User: The target is a nuclear transport factor 2 family protein from Actinomycetota.

Target sequence: MGLRSLIESYNEAWNRQDLDAVASMHTDDIVFHNWTAGERVEGAGAVRAHIGRIFENWPTLRFTGRSLRIGDDFVVSEWTAHATRDGQSVEWDGIDVFPIRNGKIARKDVYSSSHAPRTDRSPRA

Starting minibinder: SVEEYEREYLEQGGATSPLGRRLYIANQALRDLAPFPERAELRRVIEEYRAEVLAEIAEARRRR

Computed backbone of the complex, before any changes:
Amino acid sequence: MGLRSLIESYNEAWNRQDLDAVASMHTDDIVFHNWTAGERVEGAGAVRAHIGRIFENWPTLRFTGRSLRIGDDFVVSEWTAHATRDGQSVEWDGIDVFPIRNGKIARKDVYSSSHAPRTDRSPRA
Amino acid sequence: SVEEYEREYLEQGGATSPLGRRLYIANQALRDLAPFPERAELRRVIEEYRAEVLAEIAEARRRR
Repeated sequence: MGLRSLIESYNEAWNRQDLDAVASMHTDDIVFHNWTAGERVEGAGAVRAHIGRIFENWPTLRFTGRSLRIGDDFVVSEWTAHATRDGQSVEWDGIDVFPIRNGKIARKDVYSSSHAPRTDRSPRA
Repeated sequence: SVEEYEREYLEQGGATSPLGRRLYIANQALRDLAPFPERAELRRVIEEYRAEVLAEIAEARRRR
């Protein structure tokens, strides 16, 4: 499976909120770092738990892909996130940078936009 | 607070438009990559993304 197909499958798994599928694509030493939120989580177990909390806090969270840019050993995935919270639709934009090692995701580095209205600061996907 | 986050976002050159938000994202990623010269290919890919966003901004201005 090439890098494009890997990230397409990963993003599909996020949109199904299939935590097992998502976690199966991570290296054991994955780092999930949301640079915009200032949140960094290390290790497959901790990252799986962190993503599980995102799905619990954002059960309607879905992503629309805008572009994928493929490097030799990384992918840059541009997206728009959509969710409903407290009866209100919210959207934000972002990119994920995915270093890939041995066919698995070694890092997920997130850079996202501000979006309003918001009532608190939540983890971003 | 949300107010503090919004103020910081705007002070850092953030924008409320879809194209402005994408430019802000590209600029933040490039800023964070600056200390890592070994990631030159990644930097170049994100610079190309930024250039495409700027071209879209220019196109939108021509269509007004």

All structures and binding outcomes here are computed, with no experiments behind them.

Binder Q28, on helix 2, only grazes target Y111. Is Q28F expected to enhance or reduce affinity?

Reply: It is expected to enhance it, and is kept. F28 rests against target W35, T36 and Y111, probably suiting this aromatic patch better than a polar amide does. The binder shifts, and its R21 loses a salt bridge to target D93.

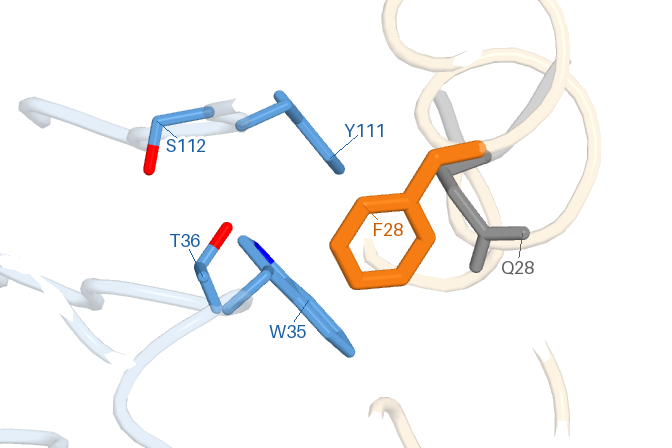
Q28F near target W35, T36 and Y111, with the old side chain gray, the new orange and target residues blue. Throughout, dashed lines are the polar contacts of just the one model drawn; the text goes by what most predictions agree on, which may be fewer bonds.

User: Binder N27 has no stable target contact, while loop residue F36 touches target P99, R107 and D109. Which way does affinity move with N27A/F36H?

Reply: Downward, by prediction. A27 likewise finds no partner, and H36 keeps only target P99. Reduced loop packing may be responsible, though neither edit is isolated.

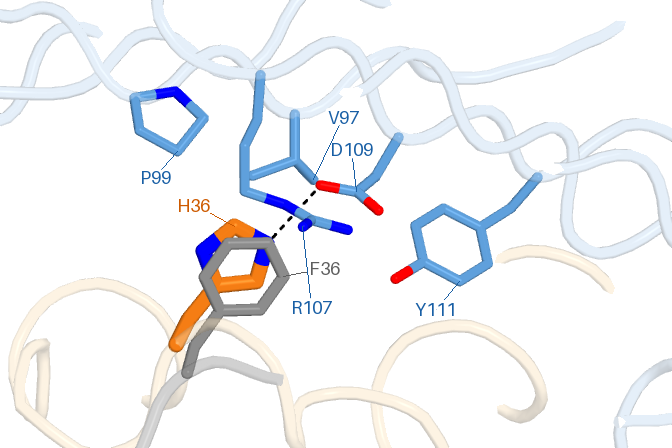
F36H near target P99, R107 and D109.

User: Binder I25, on helix 2, contacts target D93, I95 and Y111 through S113; binder V45, on helix 3, contacts target R69, F74 and V76. Is I25V/V45S deleterious?

Reply: Yes, it is predicted to be severely so. V25 retains most of its neighbors, but S45 reaches only target F74. Both edits remove hydrophobic bulk, probably loosening the fit against the target's strands.

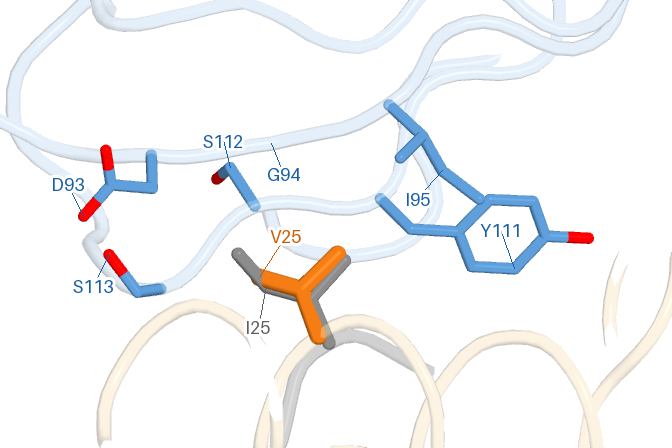
I25V near target I95, Y111 and S112.

User: Binder Y24, on helix 2, leans on target S113. Does Y24Q bind less or more avidly than the best design so far?

Reply: Less avidly, as modelled. Q24 makes no lasting contact, and the binder shifts, losing a backbone hydrogen bond between its D32 and target Y111. The ring may steady this particular pose.

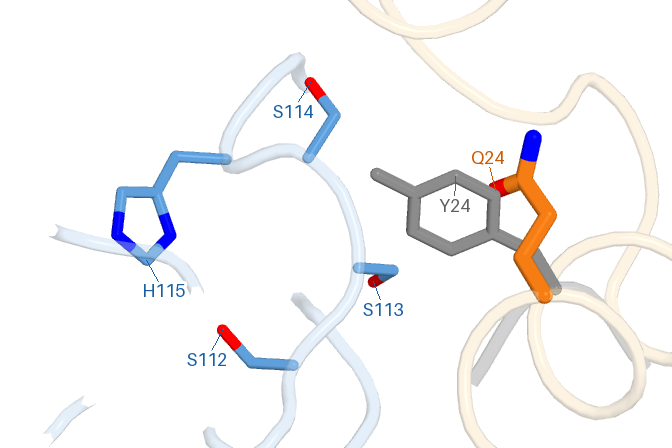
Y24Q near target S113 and S114.

User: Binder F28 lies against target W35, T36 and Y111, and binder E52 forms a salt bridge with target R69. Is F28W/E52R an upgrade or a downgrade?

Reply: A large predicted downgrade, with no reliable placement of the binder. Tryptophan might crowd the patch, or arginine might repel target R69.

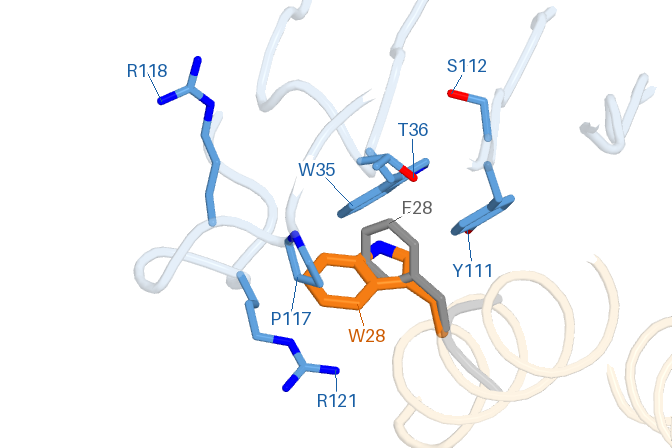
F28W near target W35, T36 and Y111.

User: Is replacing that same ring through F28R harmful or helpful?

Reply: Harmful, the prediction suggests. R28 hydrogen-bonds to the backbone of target W35, but the ring's packing disappears and the binder moves. A polar bond seems a poor substitute here.

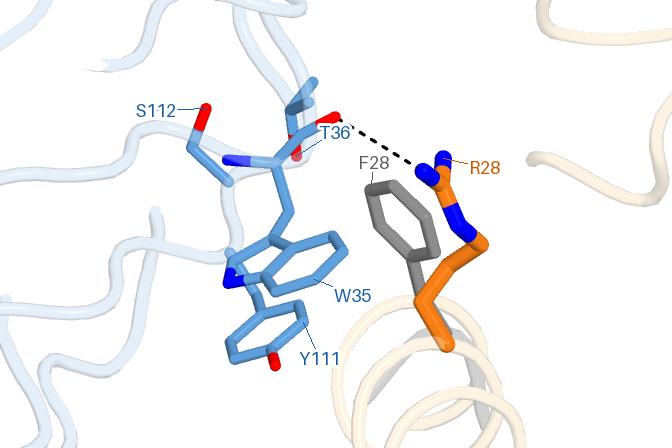
F28R near target W35, T36 and Y111.

User: Binder Y24 touches target S113, and binder A29 touches target Y111. Should Y24Q/A29I enhance or reduce affinity?

Reply: It is expected to enhance it, and both edits carry forward. Q24 again lacks a partner, but I29 reaches target I95 as well as Y111. The pose adjusts, bringing binder I46 onto target V76. Since Y24Q alone is unfavorable, the gain points to A29I, which probably fills hydrophobic space that alanine leaves empty.

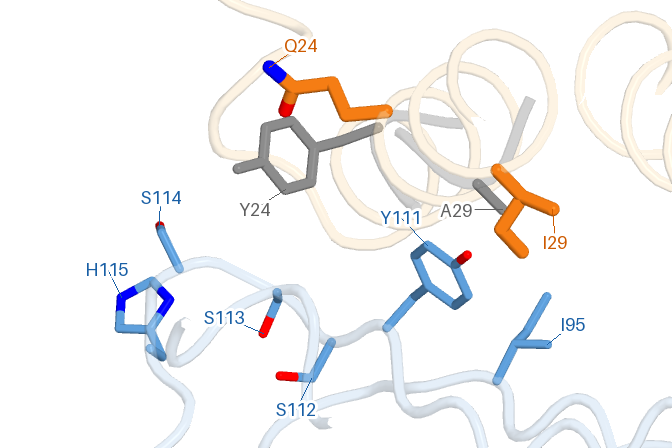
Y24Q/A29I near target I95, Y111 and S113.

User: Binder R21 touches target S113 and H115. Binder Y49, on helix 3, contacts target R69 and I95 and hydrogen-bonds to target E78. Where does affinity go with R21K/Y49R?

Reply: Sharply downward in the prediction, leaving no trustworthy pose. Trading an aromatic ring for positive charge beside target R69 is one possible cause.

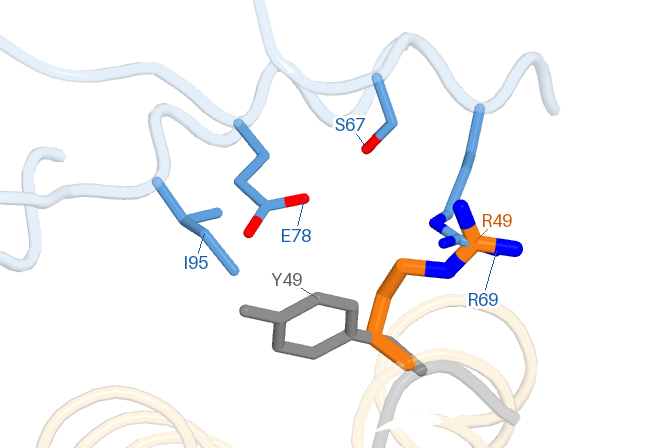
Y49R, overlaid on the earlier pose, near target R69, E78 and I95.

User: Binder E41, on helix 3, touches target G71, D72 and F74, hydrogen-bonding to the D72 backbone. Binder V45 meets target R69, F74 and V76. Is E41I/V45L deleterious?

Reply: Yes, predicted binding is far worse, and the binder's position becomes uncertain. Isoleucine's side chain cannot make that hydrogen bond, and leucine may fit poorly.

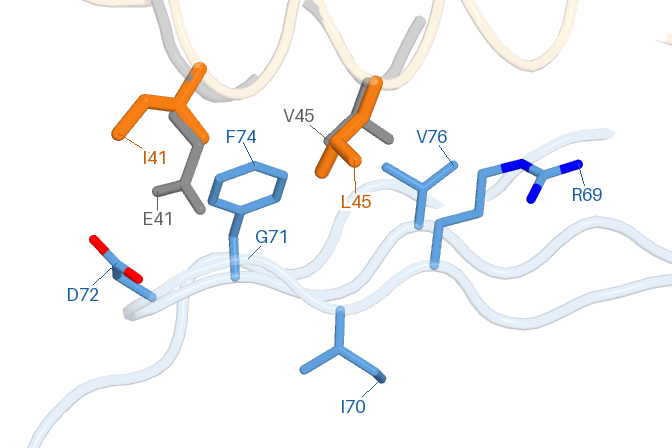
E41I/V45L near target R69, D72, F74 and V76.

User: Binder F28 now contacts target W35 and Y111, while binder E41 holds the target's D72 loop. Does F28L/E41Y bind less or more avidly?

Reply: Far less avidly, by computation. No dependable pose emerges, so lost aromatic packing and a disturbed loop contact are only guesses.

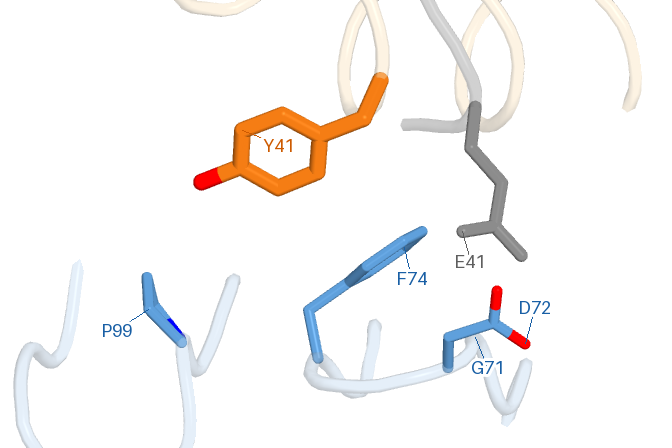
E41Y near target G71, D72 and F74.

User: Binder I29 sits against target I95 and Y111, with binder E41 at that same loop. Is I29L/E41W an upgrade or a downgrade?

Reply: A steep predicted downgrade, without a credible bound arrangement. Leucine's different branching or tryptophan's bulk could spoil the fit.

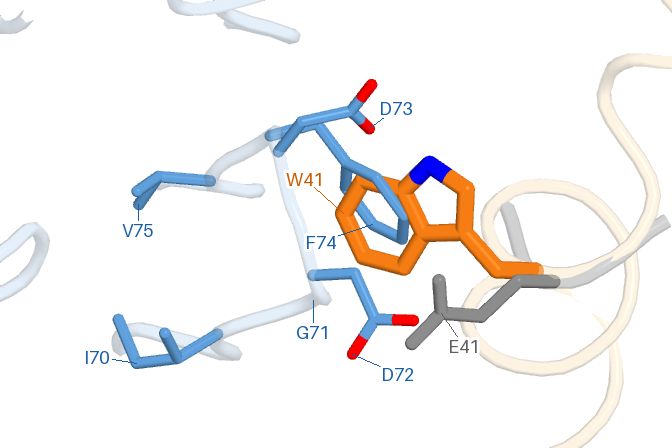
E41W, overlaid on the earlier pose, near target G71, D72 and F74.

User: Is E41L alone, at that loop contact, harmful or helpful?

Reply: Harmful, according to the model. L41 still touches target D72 and F74, but loses target G71 and the backbone hydrogen bond. These apparently outweigh any relief from removing a negative charge beside target D72.

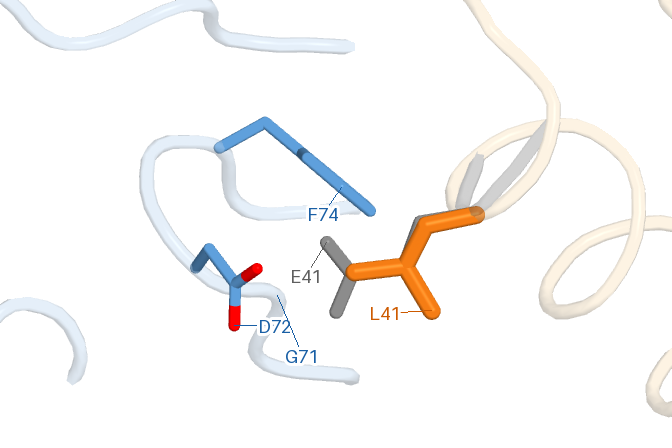
E41L near target G71, D72 and F74.

User: Binder I25 lies among target D93, I95 and Y111 through S113. Binder D32 touches target W35 and hydrogen-bonds to target Y111. Is I25A/D32V expected to enhance or reduce affinity?

Reply: It is expected to reduce it. A25 scarcely reaches target I95 and Y111, and V32 keeps only target W35. Lost packing and the missing hydrogen bond may both contribute.

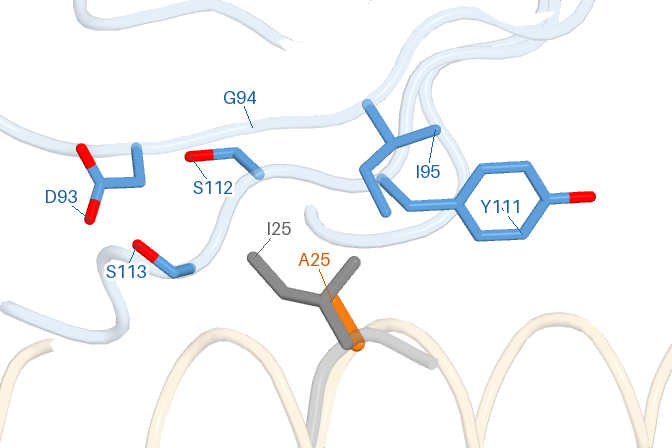
I25A near target D93, I95 and Y111.

User: Binder R22 lies against target R66 and forms a salt bridge with target E78; binder I25 covers target I95 and its neighbors. Which way does R22Q/I25A move affinity?

Reply: Far downward, as predicted, with the pose unresolved. Neutral glutamine cannot keep the salt bridge, which may compound the loss of isoleucine's bulk.

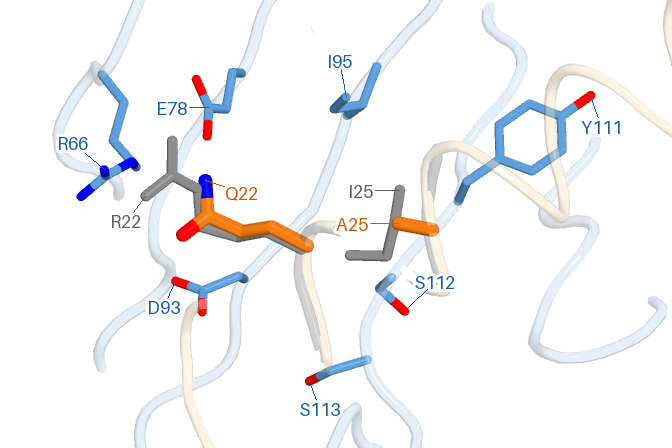
R22Q/I25A, overlaid on the earlier pose, near target R66, E78 and I95.

User: With binder R22 paired to target E78, and binder V45 against target R69, F74 and V76, is R22W/V45Q deleterious?

Reply: Yes, heavily so in the model, which cannot place this mutant reliably. Removing the charge pair and putting an amide against hydrophobic residues could each hurt.

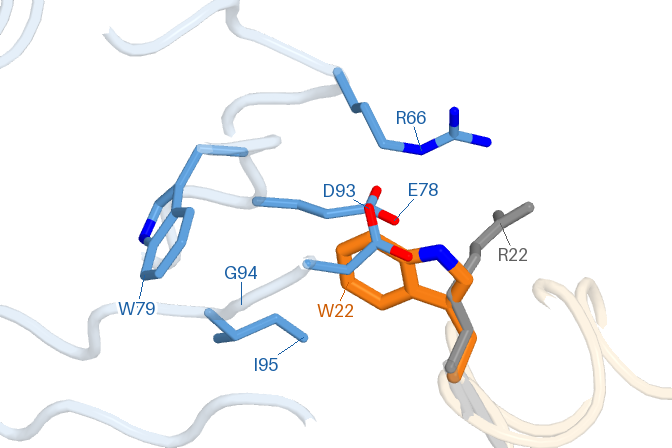
R22W, overlaid on the earlier pose, near target R66 and E78.

User: Binder P18, on helix 2, brushes target D93. Binder D32 contacts target W35 and Y111, hydrogen-bonding to the latter. Does P18A/D32T bind less or more avidly?

Reply: More avidly, by prediction, and both edits stay. A18 and T32 keep the same contacts, while binder V45 loses target V76, so the contacts do not explain the gain. Shedding charge beside aromatic rings or replacing a helix proline might help.

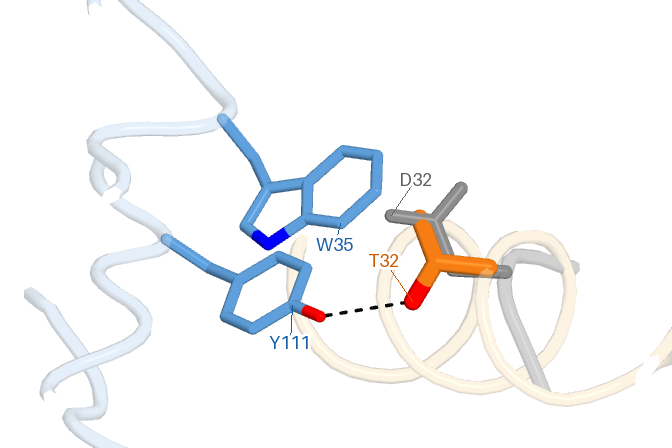
D32T near target W35 and Y111.

User: Binder I25 contacts target D93, I95, Y111 and S112, and binder Y49 contacts target R69, E78 and I95. Is I25V/Y49K an upgrade or a downgrade?

Reply: A major computed downgrade. V25 exchanges target D93 for S113. K49 gains a salt bridge to target E78 and a hydrogen bond to target S67, but loses target I95 and sits near the target's positive R69. The new polar bonds seemingly cannot offset repulsion and thinner packing.

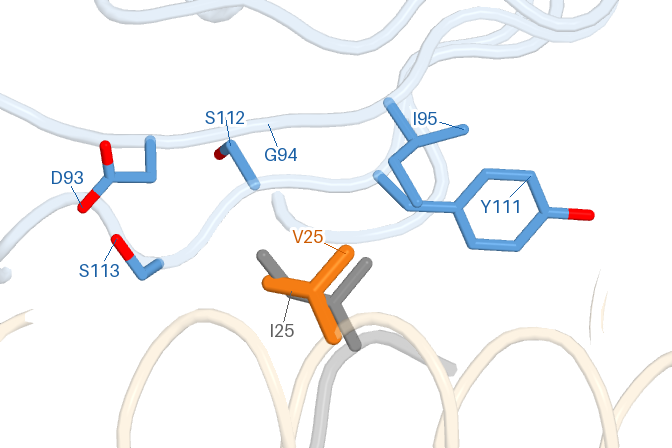
I25V near target D93, I95, Y111 and S113.

User: Which design is best overall?

Reply: The mutant carrying P18A/Y24Q/Q28F/A29I/D32T, which has a confidently modelled interface and is predicted to bind far better than the start.

Its sequence: SVEEYEREYLEQGGATSALGRRLQIANFILRTLAPFPERAELRRVIEEYRAEVLAEIAEARRRR

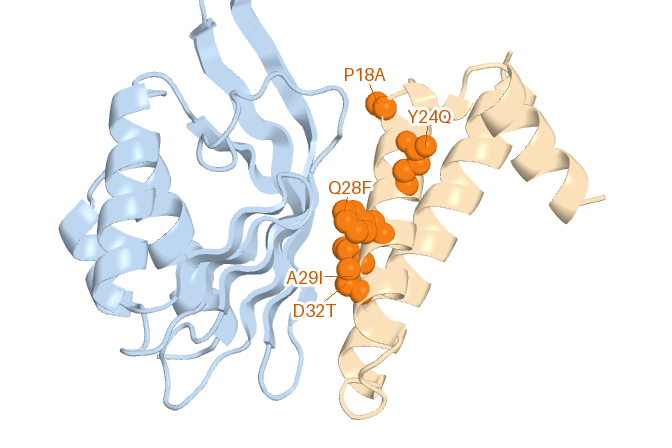
The final complex, with the target pale blue, the binder pale orange and changed side chains as orange spheres.

User: What does this target want from a binder?

Reply: The predictions favor close hydrophobic packing from helix 2 over target W35, I95 and Y111, using phenylalanine at binder position 28 and isoleucine at 25 and 29. Evidence is clearest for F28 and I29. Alongside them, binder T32 hydrogen-bonds to target Y111, and binder R22 pairs with target E78.

On helix 3, they favor E41 at the target's D72 loop, a compact nonpolar V45 against target F74, and Y49, whose ring and hydroxyl serve target I95 and E78. Binder L42 and I46 add hydrophobic contacts, though neither is varied, and binder E52 pairs with target R69.

They disfavor arginine at binder position 28 and leucine at 41. Judging only from paired edits, they also discourage shrinking I25, making position 45 polar, removing the charge at 22, putting other bulky hydrophobic residues at 41, and placing positive charge beside target R69.